Scientist: An arginine on a target loop meets a cluster of acidic side chains on our 72-residue minibinder. The target is the pyridoxamine 5'-phosphate oxidase Alr4036 family FMN-binding domain-containing protein from Burkholderiales.

Target sequence: MALEPPSTAADIRHRIWTELQRATVDRHHEWRTPVLATTGLDGLPQARTVVLRAADATASQLSFFTDRRSPKVADLQAVPAAALVFWSKRLSWQLRVRVATQVHTEGPLVDKAWARVSQSAAAGDYLTPQAPGSDLNGLAVQAPGTHHLAVVNASIEHIDWLELGREGHRRARLTHDALVWLVP

Starting binder: SDYDFPPPPPGFTVEQTIKLLEEELVELRGLYERAAREARETGSEDAAEEAERVKALIDYYEENLAFARSLQ

Modelled complex:
Amino acid sequence: MALEPPSTAADIRHRIWTELQRATVDRHHEWRTPVLATTGLDGLPQARTVVLRAADATASQLSFFTDRRSPKVADLQAVPAAALVFWSKRLSWQLRVRVATQVHTEGPLVDKAWARVSQSAAAGDYLTPQAPGSDLNGLAVQAPGTHHLAVVNASIEHIDWLELGREGHRRARLTHDALVWLVP
Amino acid sequence: SDYDFPPPPPGFTVEQTIKLLEEELVELRGLYERAAREARETGSEDAAEEAERVKALIDYYEENLAFARSLQ
Repeated sequence: MALEPPSTAADIRHRIWTELQRATVDRHHEWRTPVLATTGLDGLPQARTVVLRAADATASQLSFFTDRRSPKVADLQAVPAAALVFWSKRLSWQLRVRVATQVHTEGPLVDKAWARVSQSAAAGDYLTPQAPGSDLNGLAVQAPGTHHLAVVNASIEHIDWLELGREGHRRARLTHDALVWLVP
Repeated sequence: SDYDFPPPPPGFTVEQTIKLLEEELVELRGLYERAAREARETGSEDAAEEAERVKALIDYYEENLAFARSLQ
């Protein structure tokens, strides 16, 4: 028997979270690489792709790893709010997620994240002597084994969910405890 | 594990929760088999890491499923 599409607030919320959790382990999941939009230091929008590292349904929290020297970290330290955009062709779903952010550049969360990353092919991404996006003219002197991994925790304030369909679209805003149907 | 035990979704019965866990486990087991095969055949470290992480998620969902079944 084929699976039915989700049709209630509880069904939609459940499917969102199972897909997000799968995206943290499936290198090929479309939601592994959402777009993160931040407020730049000049007050203008900035956006880039980030890699989803964790999804905690109970806390309504997503986690990303990044280089603490990157412009997105400066943006989030100045304005601790952001948007994420997820798209899945398979589901025909777009999520526009408003988040409050916390950036961790040291401490237990970073230590745990680094313990995981340092044993993977991604370790080199956080060991370079030069900041992402910096001028290639200089080389910073650093202690051996210095890493620049930062953990960005993103607490979800609401999700704007859009499902595209040939016979009609559906749209809803999901908050922690409610769903409001919207005009597509 | 990087995963915590999730509560049942709000508004779902125990039976609905069991069905959803069983359906997701089918997907995850398929993913695991493909990643594990890639790791064996090619030696890919990325595929081996994926297989390990998928296995951890399967174990977590199997624990959830066993708990949900105990409530019936």

Colleague: That arginine is R27. All structures and outcomes here are computed predictions, not measurements.

Scientist: After P9I/F12H, does the binder attach better?

Colleague: Yes, it is predicted to attach better, and becomes the incumbent, the design we build on. In the binder's loop, H12 keeps phenylalanine's contacts with target A10, D11 and H14 and adds a hydrogen bond to D11. I9 loses proline's contact with H14 as the pose shifts. The new bond may help, but neither substitution is tested alone.

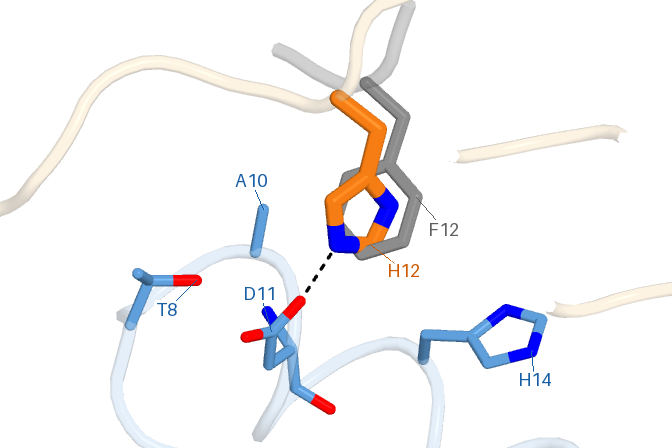
F12H near target A10, D11 and H14, with the old side chain gray, the new one orange and target residues blue. The close-ups each come from a single predicted structure, whose polar contacts are dashed; the description keeps to bonds found in a majority of the models.

Scientist: Would swapping the incumbent for E24Q/E50W improve our hit?

Colleague: No, a large predicted setback, with no reliable placement. Binder E24 and E50 form salt bridges with target R22 and R27 respectively. Losing either charge, or adding tryptophan's bulk, could be responsible.

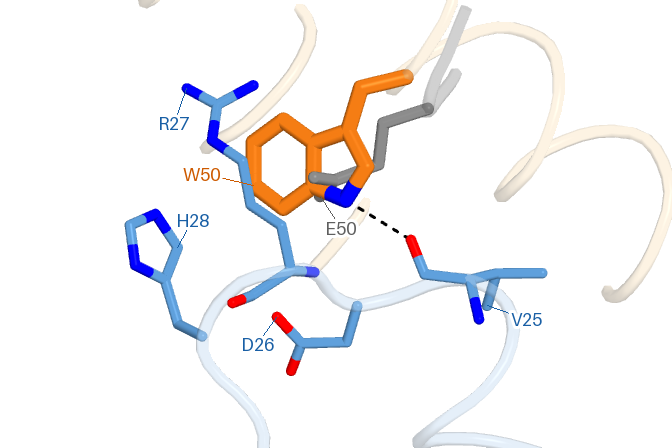
E50W beside target V25, D26, R27 and H28.

Scientist: Characterise the outcome of E38D/Y61I.

Colleague: Severely impaired binding in the prediction, and an uncertain pose. A shorter aspartate may not sustain binder E38's salt bridge to target R27. Binder Y61 rests on target T18 and hydrogen-bonds to Q21, a bond isoleucine's side chain cannot make.

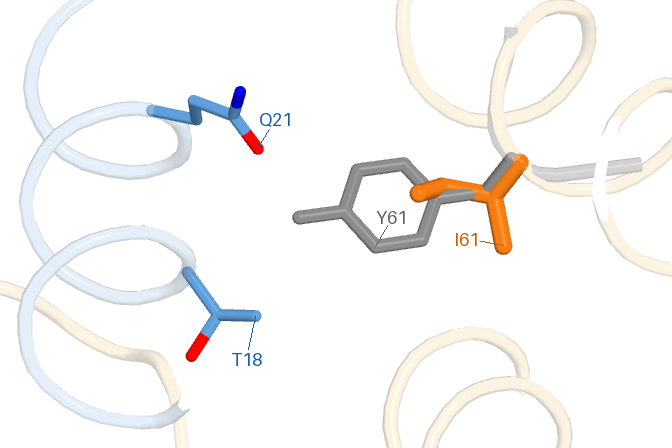
Y61I laid onto the earlier pose, near target T18 and Q21.

Scientist: Does F5E/P6M attach better?

Colleague: No, it is expected to attach far less well, and cannot be placed with confidence. Neither original loop residue touches the target consistently, so contacts don't explain this.

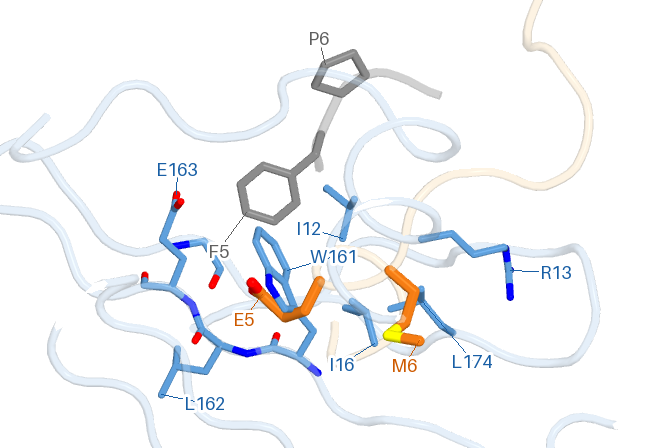
F5E/P6M laid onto the earlier pose, with target residues including R13, W161 and E163.

Scientist: Would L20I/E49D be an improvement?

Colleague: No, a major computed setback, without a dependable pose. Binder L20 lies against target H14, while binder E49 only grazes target S120 and A121. Isoleucine's branching may spoil the fit at H14, though the two effects are inseparable here.

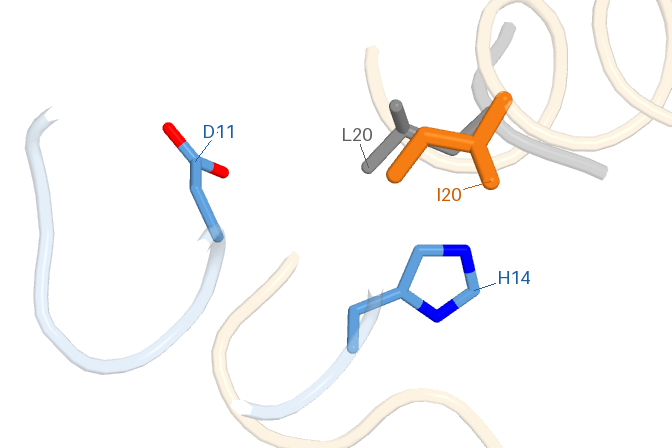
L20I near target D11 and H14.

Scientist: How does E27M/E50I affect binding?

Colleague: Predicted binding is badly impaired, and the pose is unresolved. Binder E27 leans on target R22, and binder E50 engages both the charge and the backbone of target R27. Hydrophobic replacements may suit these arginines poorly.

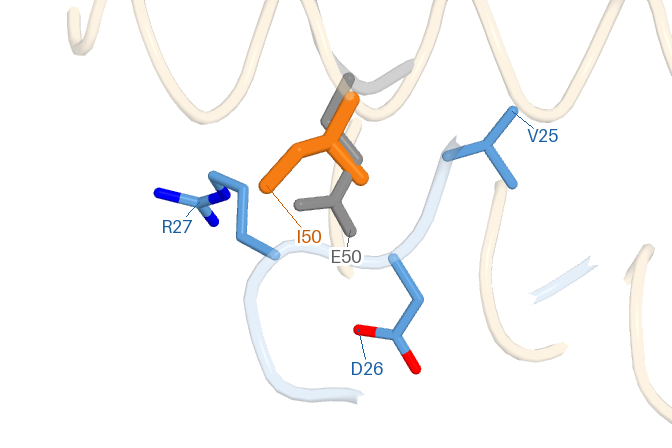
E50I laid onto the earlier pose, beside target V25, D26 and R27.

Scientist: Does E50M alone attach better?

Colleague: No, it is modelled to attach about as before, so the incumbent stays. In a shifted pose, methionine lies against target D26 and R27. It gives up the salt bridge and hydrogen bond to R27 but removes a negative charge near D26, perhaps an even trade.

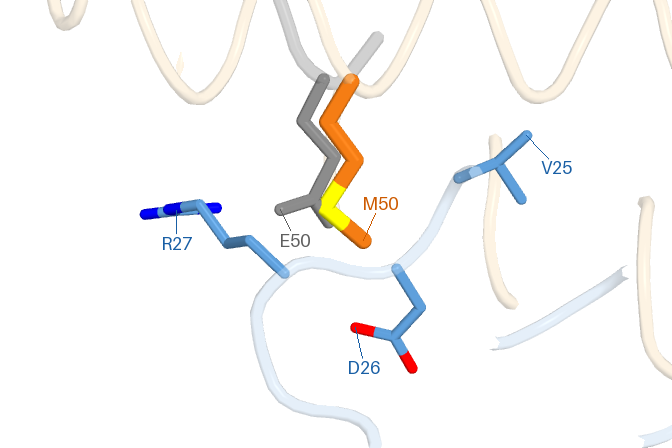
E50M beside target V25, D26 and R27.

Scientist: Would switching to P8I/E50L improve matters?

Colleague: No, a large predicted setback, with no trustworthy placement. Binder P8 has no lasting target contact. Since methionine is tolerated at 50, charge loss alone seems insufficient; leucine's branching or a looser binder loop may matter.

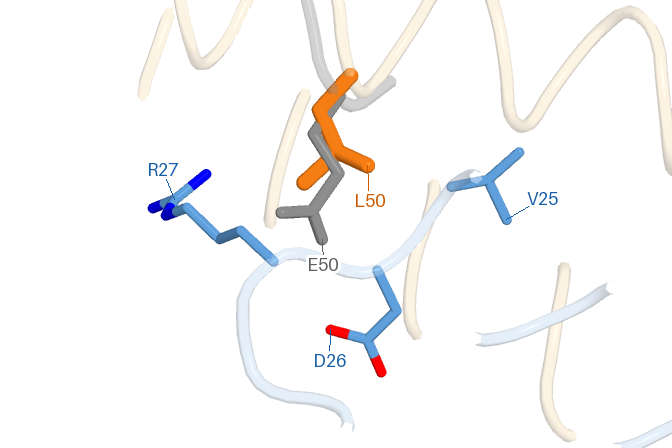
E50L beside target V25, D26 and R27.

Scientist: Characterise R53E/L57W.

Colleague: Strongly impaired binding as modelled, with no clear pose. Binder R53 hydrogen-bonds to target T24's backbone and touches V25, though it sits near the similarly charged R116. Binder L57 fits against target Q21 and V25. Tryptophan may crowd that patch, or glutamate may forfeit the backbone bond.

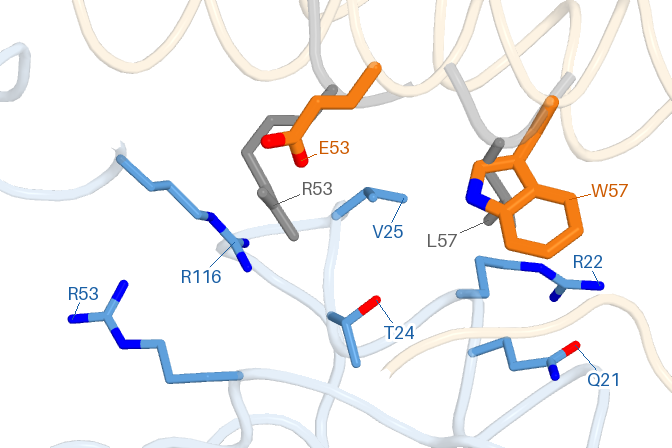
R53E/L57W near target Q21, T24, V25 and R116.

Scientist: After L31E/E38V, does the binder attach better?

Colleague: No, predicted attachment is far weaker and the placement doubtful. Binder L31 touches target D26, which would probably repel a glutamate, and valine cannot keep binder E38's salt bridge to target R27.

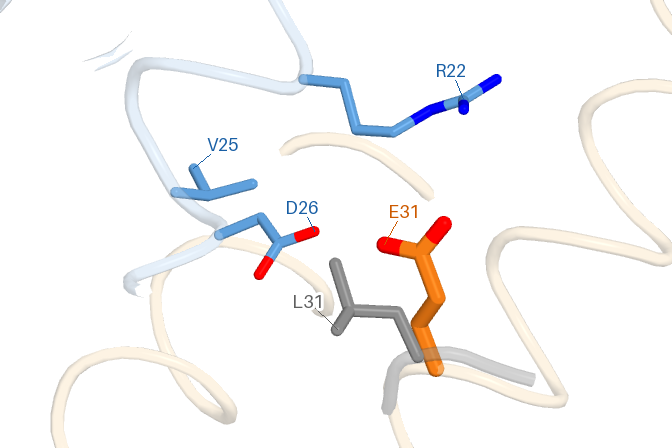
L31E laid onto the earlier pose, near target R22, V25 and D26.

Scientist: Would the E50Y variant improve our hit?

Colleague: No, a severe computed setback, again without a reliable pose. This substitution stands alone, suggesting that the space by target D26 and R27 suits flexible glutamate or methionine better than a rigid ring.

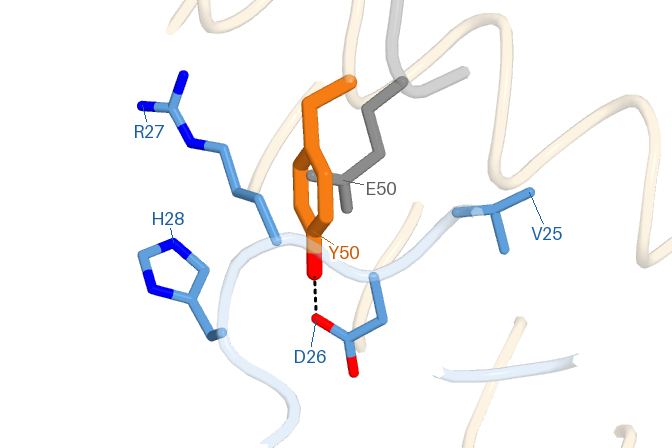
E50Y beside target V25, D26, R27 and H28.

Scientist: What is the outcome of E24D?

Colleague: Improved predicted binding, making it the incumbent. The shorter acid keeps the salt bridge with target R22 and trades contact with T18 for a hydrogen bond to H14. As the pose shifts, binder E27 also pairs with R22, despite approaching the negative target E19. The added bonds plausibly outweigh that repulsion.

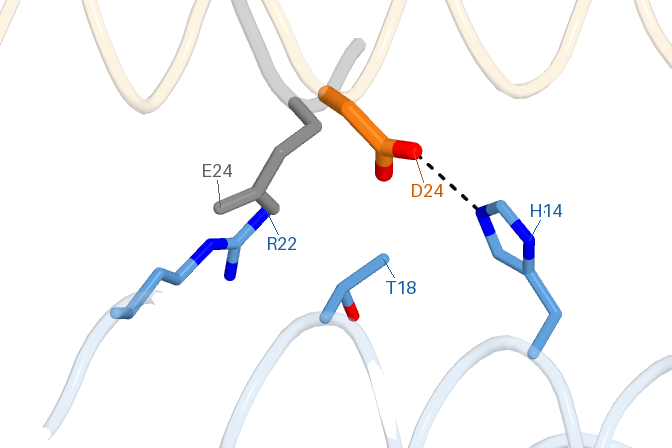
E24D with target H14, T18 and R22.

Scientist: Does R53N/F67Q attach better?

Colleague: Yes, it is predicted to, and both substitutions carry forward. Binder N53 stays against target V25 and loses the bond to T24, but hydrogen-bonds to target R116, where two positive charges previously met. The pose shifts, and binder R34 gains a salt bridge with target D26. Neither residue at binder position 67 makes steady contact, so N53 is the likelier contributor, though unproven.

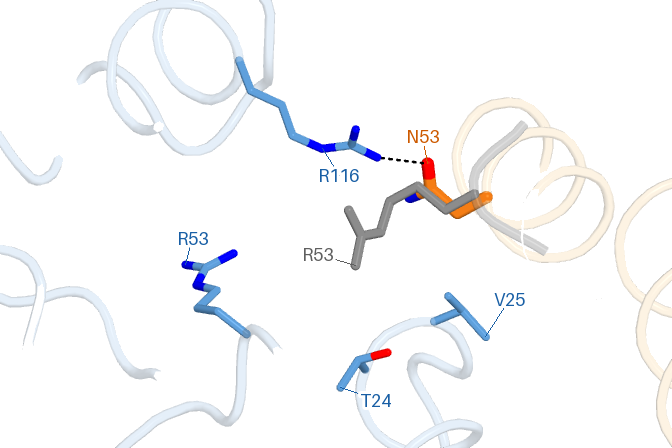
R53N near target T24, V25 and R116.

Scientist: Would swapping to V14P/S70A help?

Colleague: No, the prediction is a lateral change, and the incumbent stays. Neither binder position holds a target contact before or after.

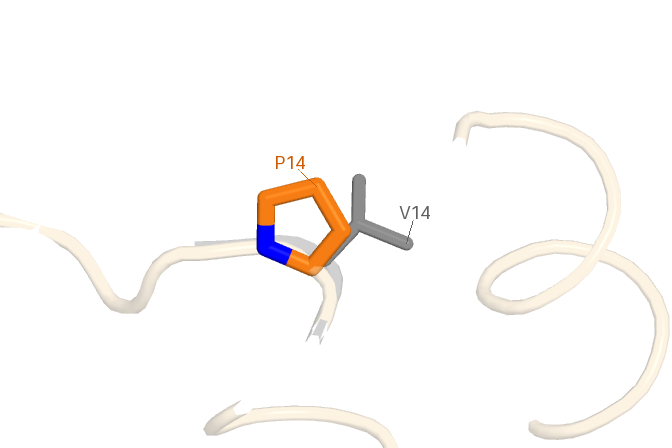
V14P, with no target residue close enough to draw.

Scientist: Characterise E50M on this incumbent.

Colleague: Essentially unchanged binding as computed, so E50 stays. Methionine again replaces the polar bonds with packing against target D26 and R27, and binder R34 loses its bridge to D26. Relief of the repulsion at D26 may compensate.

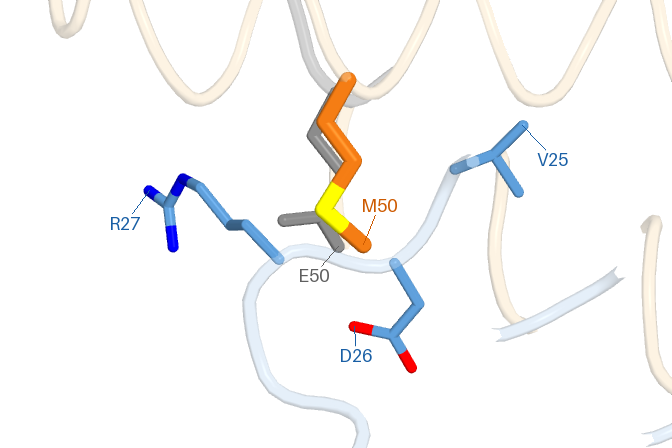
E50M beside target V25, D26 and R27.

Scientist: Does A47E attach better?

Colleague: No, it is predicted to attach far less well. Alanine only brushes target R27, whereas glutamate forms a salt bridge with it. However, the pose shifts, and binder I9 moves to target H14, losing the incumbent's contacts with target D177 and A178, including a backbone hydrogen bond to D177. The new bridge may come at the expense of overall fit.

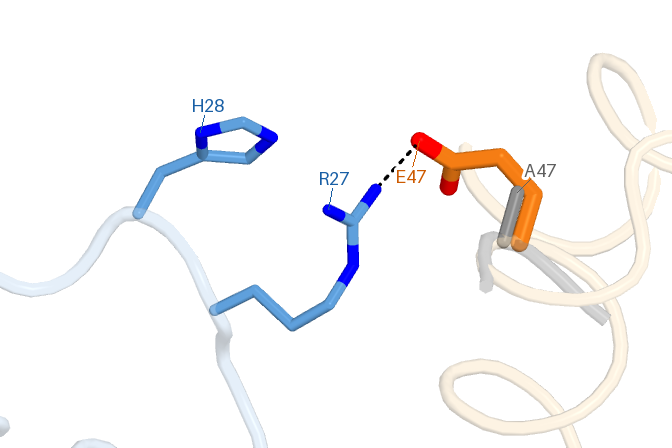
A47E near target R27 and H28.

Scientist: Would A56E improve on the incumbent?

Colleague: No, it is a lateral change in the prediction and isn't kept. Glutamate bridges to target R116, where alanine has no regular contact. The pose shifts and binder I9 changes partners just as with A47E, so that movement alone cannot explain A47E's large loss.

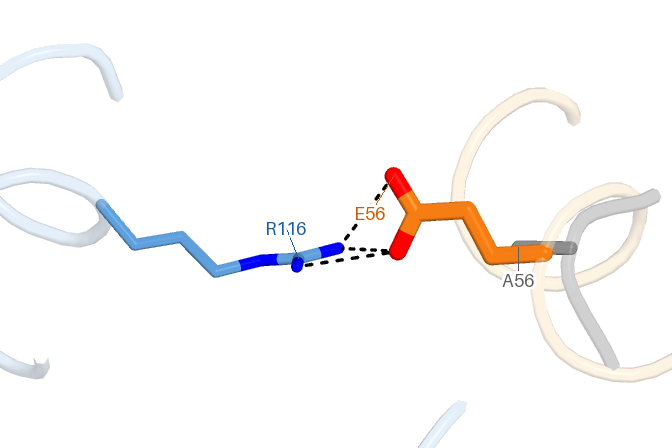
A56E near target R116.

Scientist: Characterise L31K/Y61H.

Colleague: Greatly impaired predicted binding, with no convincing pose. Lysine might attract target D26 but replaces leucine's packing there, and histidine may be too short to reproduce tyrosine's contacts with target T18 and Q21. Either could be responsible.

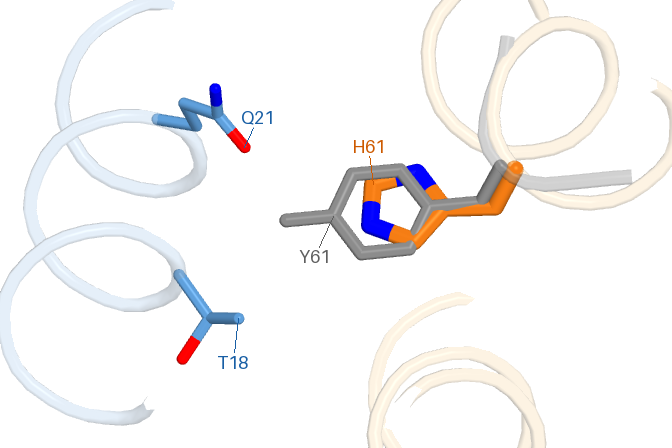
Y61H laid onto the earlier pose, near target T18 and Q21.

Scientist: Which design is best overall?

Colleague: The one carrying P9I/F12H/E24D/R53N/F67Q. It is predicted to bind far better than the start, with a confidently modelled interface.

Final binder: SDYDFPPPIPGHTVEQTIKLLEEDLVELRGLYERAAREARETGSEDAAEEAENVKALIDYYEENLAQARSLQ

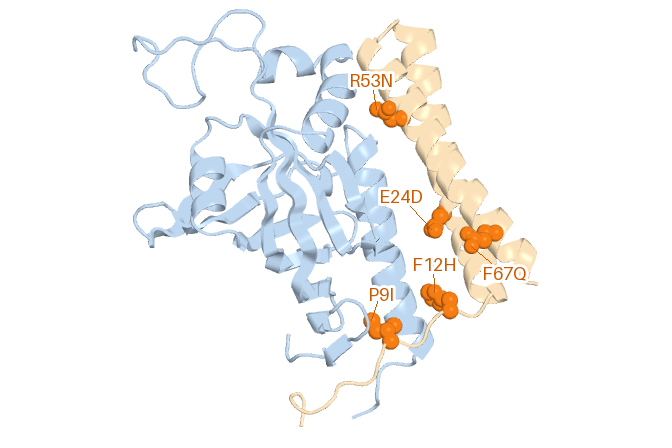
The final complex, target pale blue and binder pale orange, with side chains that differ from the start as orange spheres.

Scientist: What does this target want from a binder?

Colleague: In the binder's loop, the predictions favor I9 nestled among target A9, A10, R13 and D177 to L179, with H12 hydrogen-bonding to target D11.

Along the first helix, they favor leucine at 20 and a short acid at 24 against target H14, and leucine at 31 against target D26. Binder E27, R34 and E38 supply opposite charges for target R22, D26 and R27 respectively.

On the second helix, they favor a neutral, polar N53 toward target R116, aliphatic V54 and L57 over target V25, and Y61 reaching target T18 and Q21. Position 50 accepts glutamate or methionine beside target R27.

They argue against tyrosine at 50 and glutamate at 47, and show that an extra salt bridge need not help. Replacing binder L20, L31, E38, L57 or Y61, or disturbing F5 and P6, also looks risky, though that evidence comes only from paired substitutions.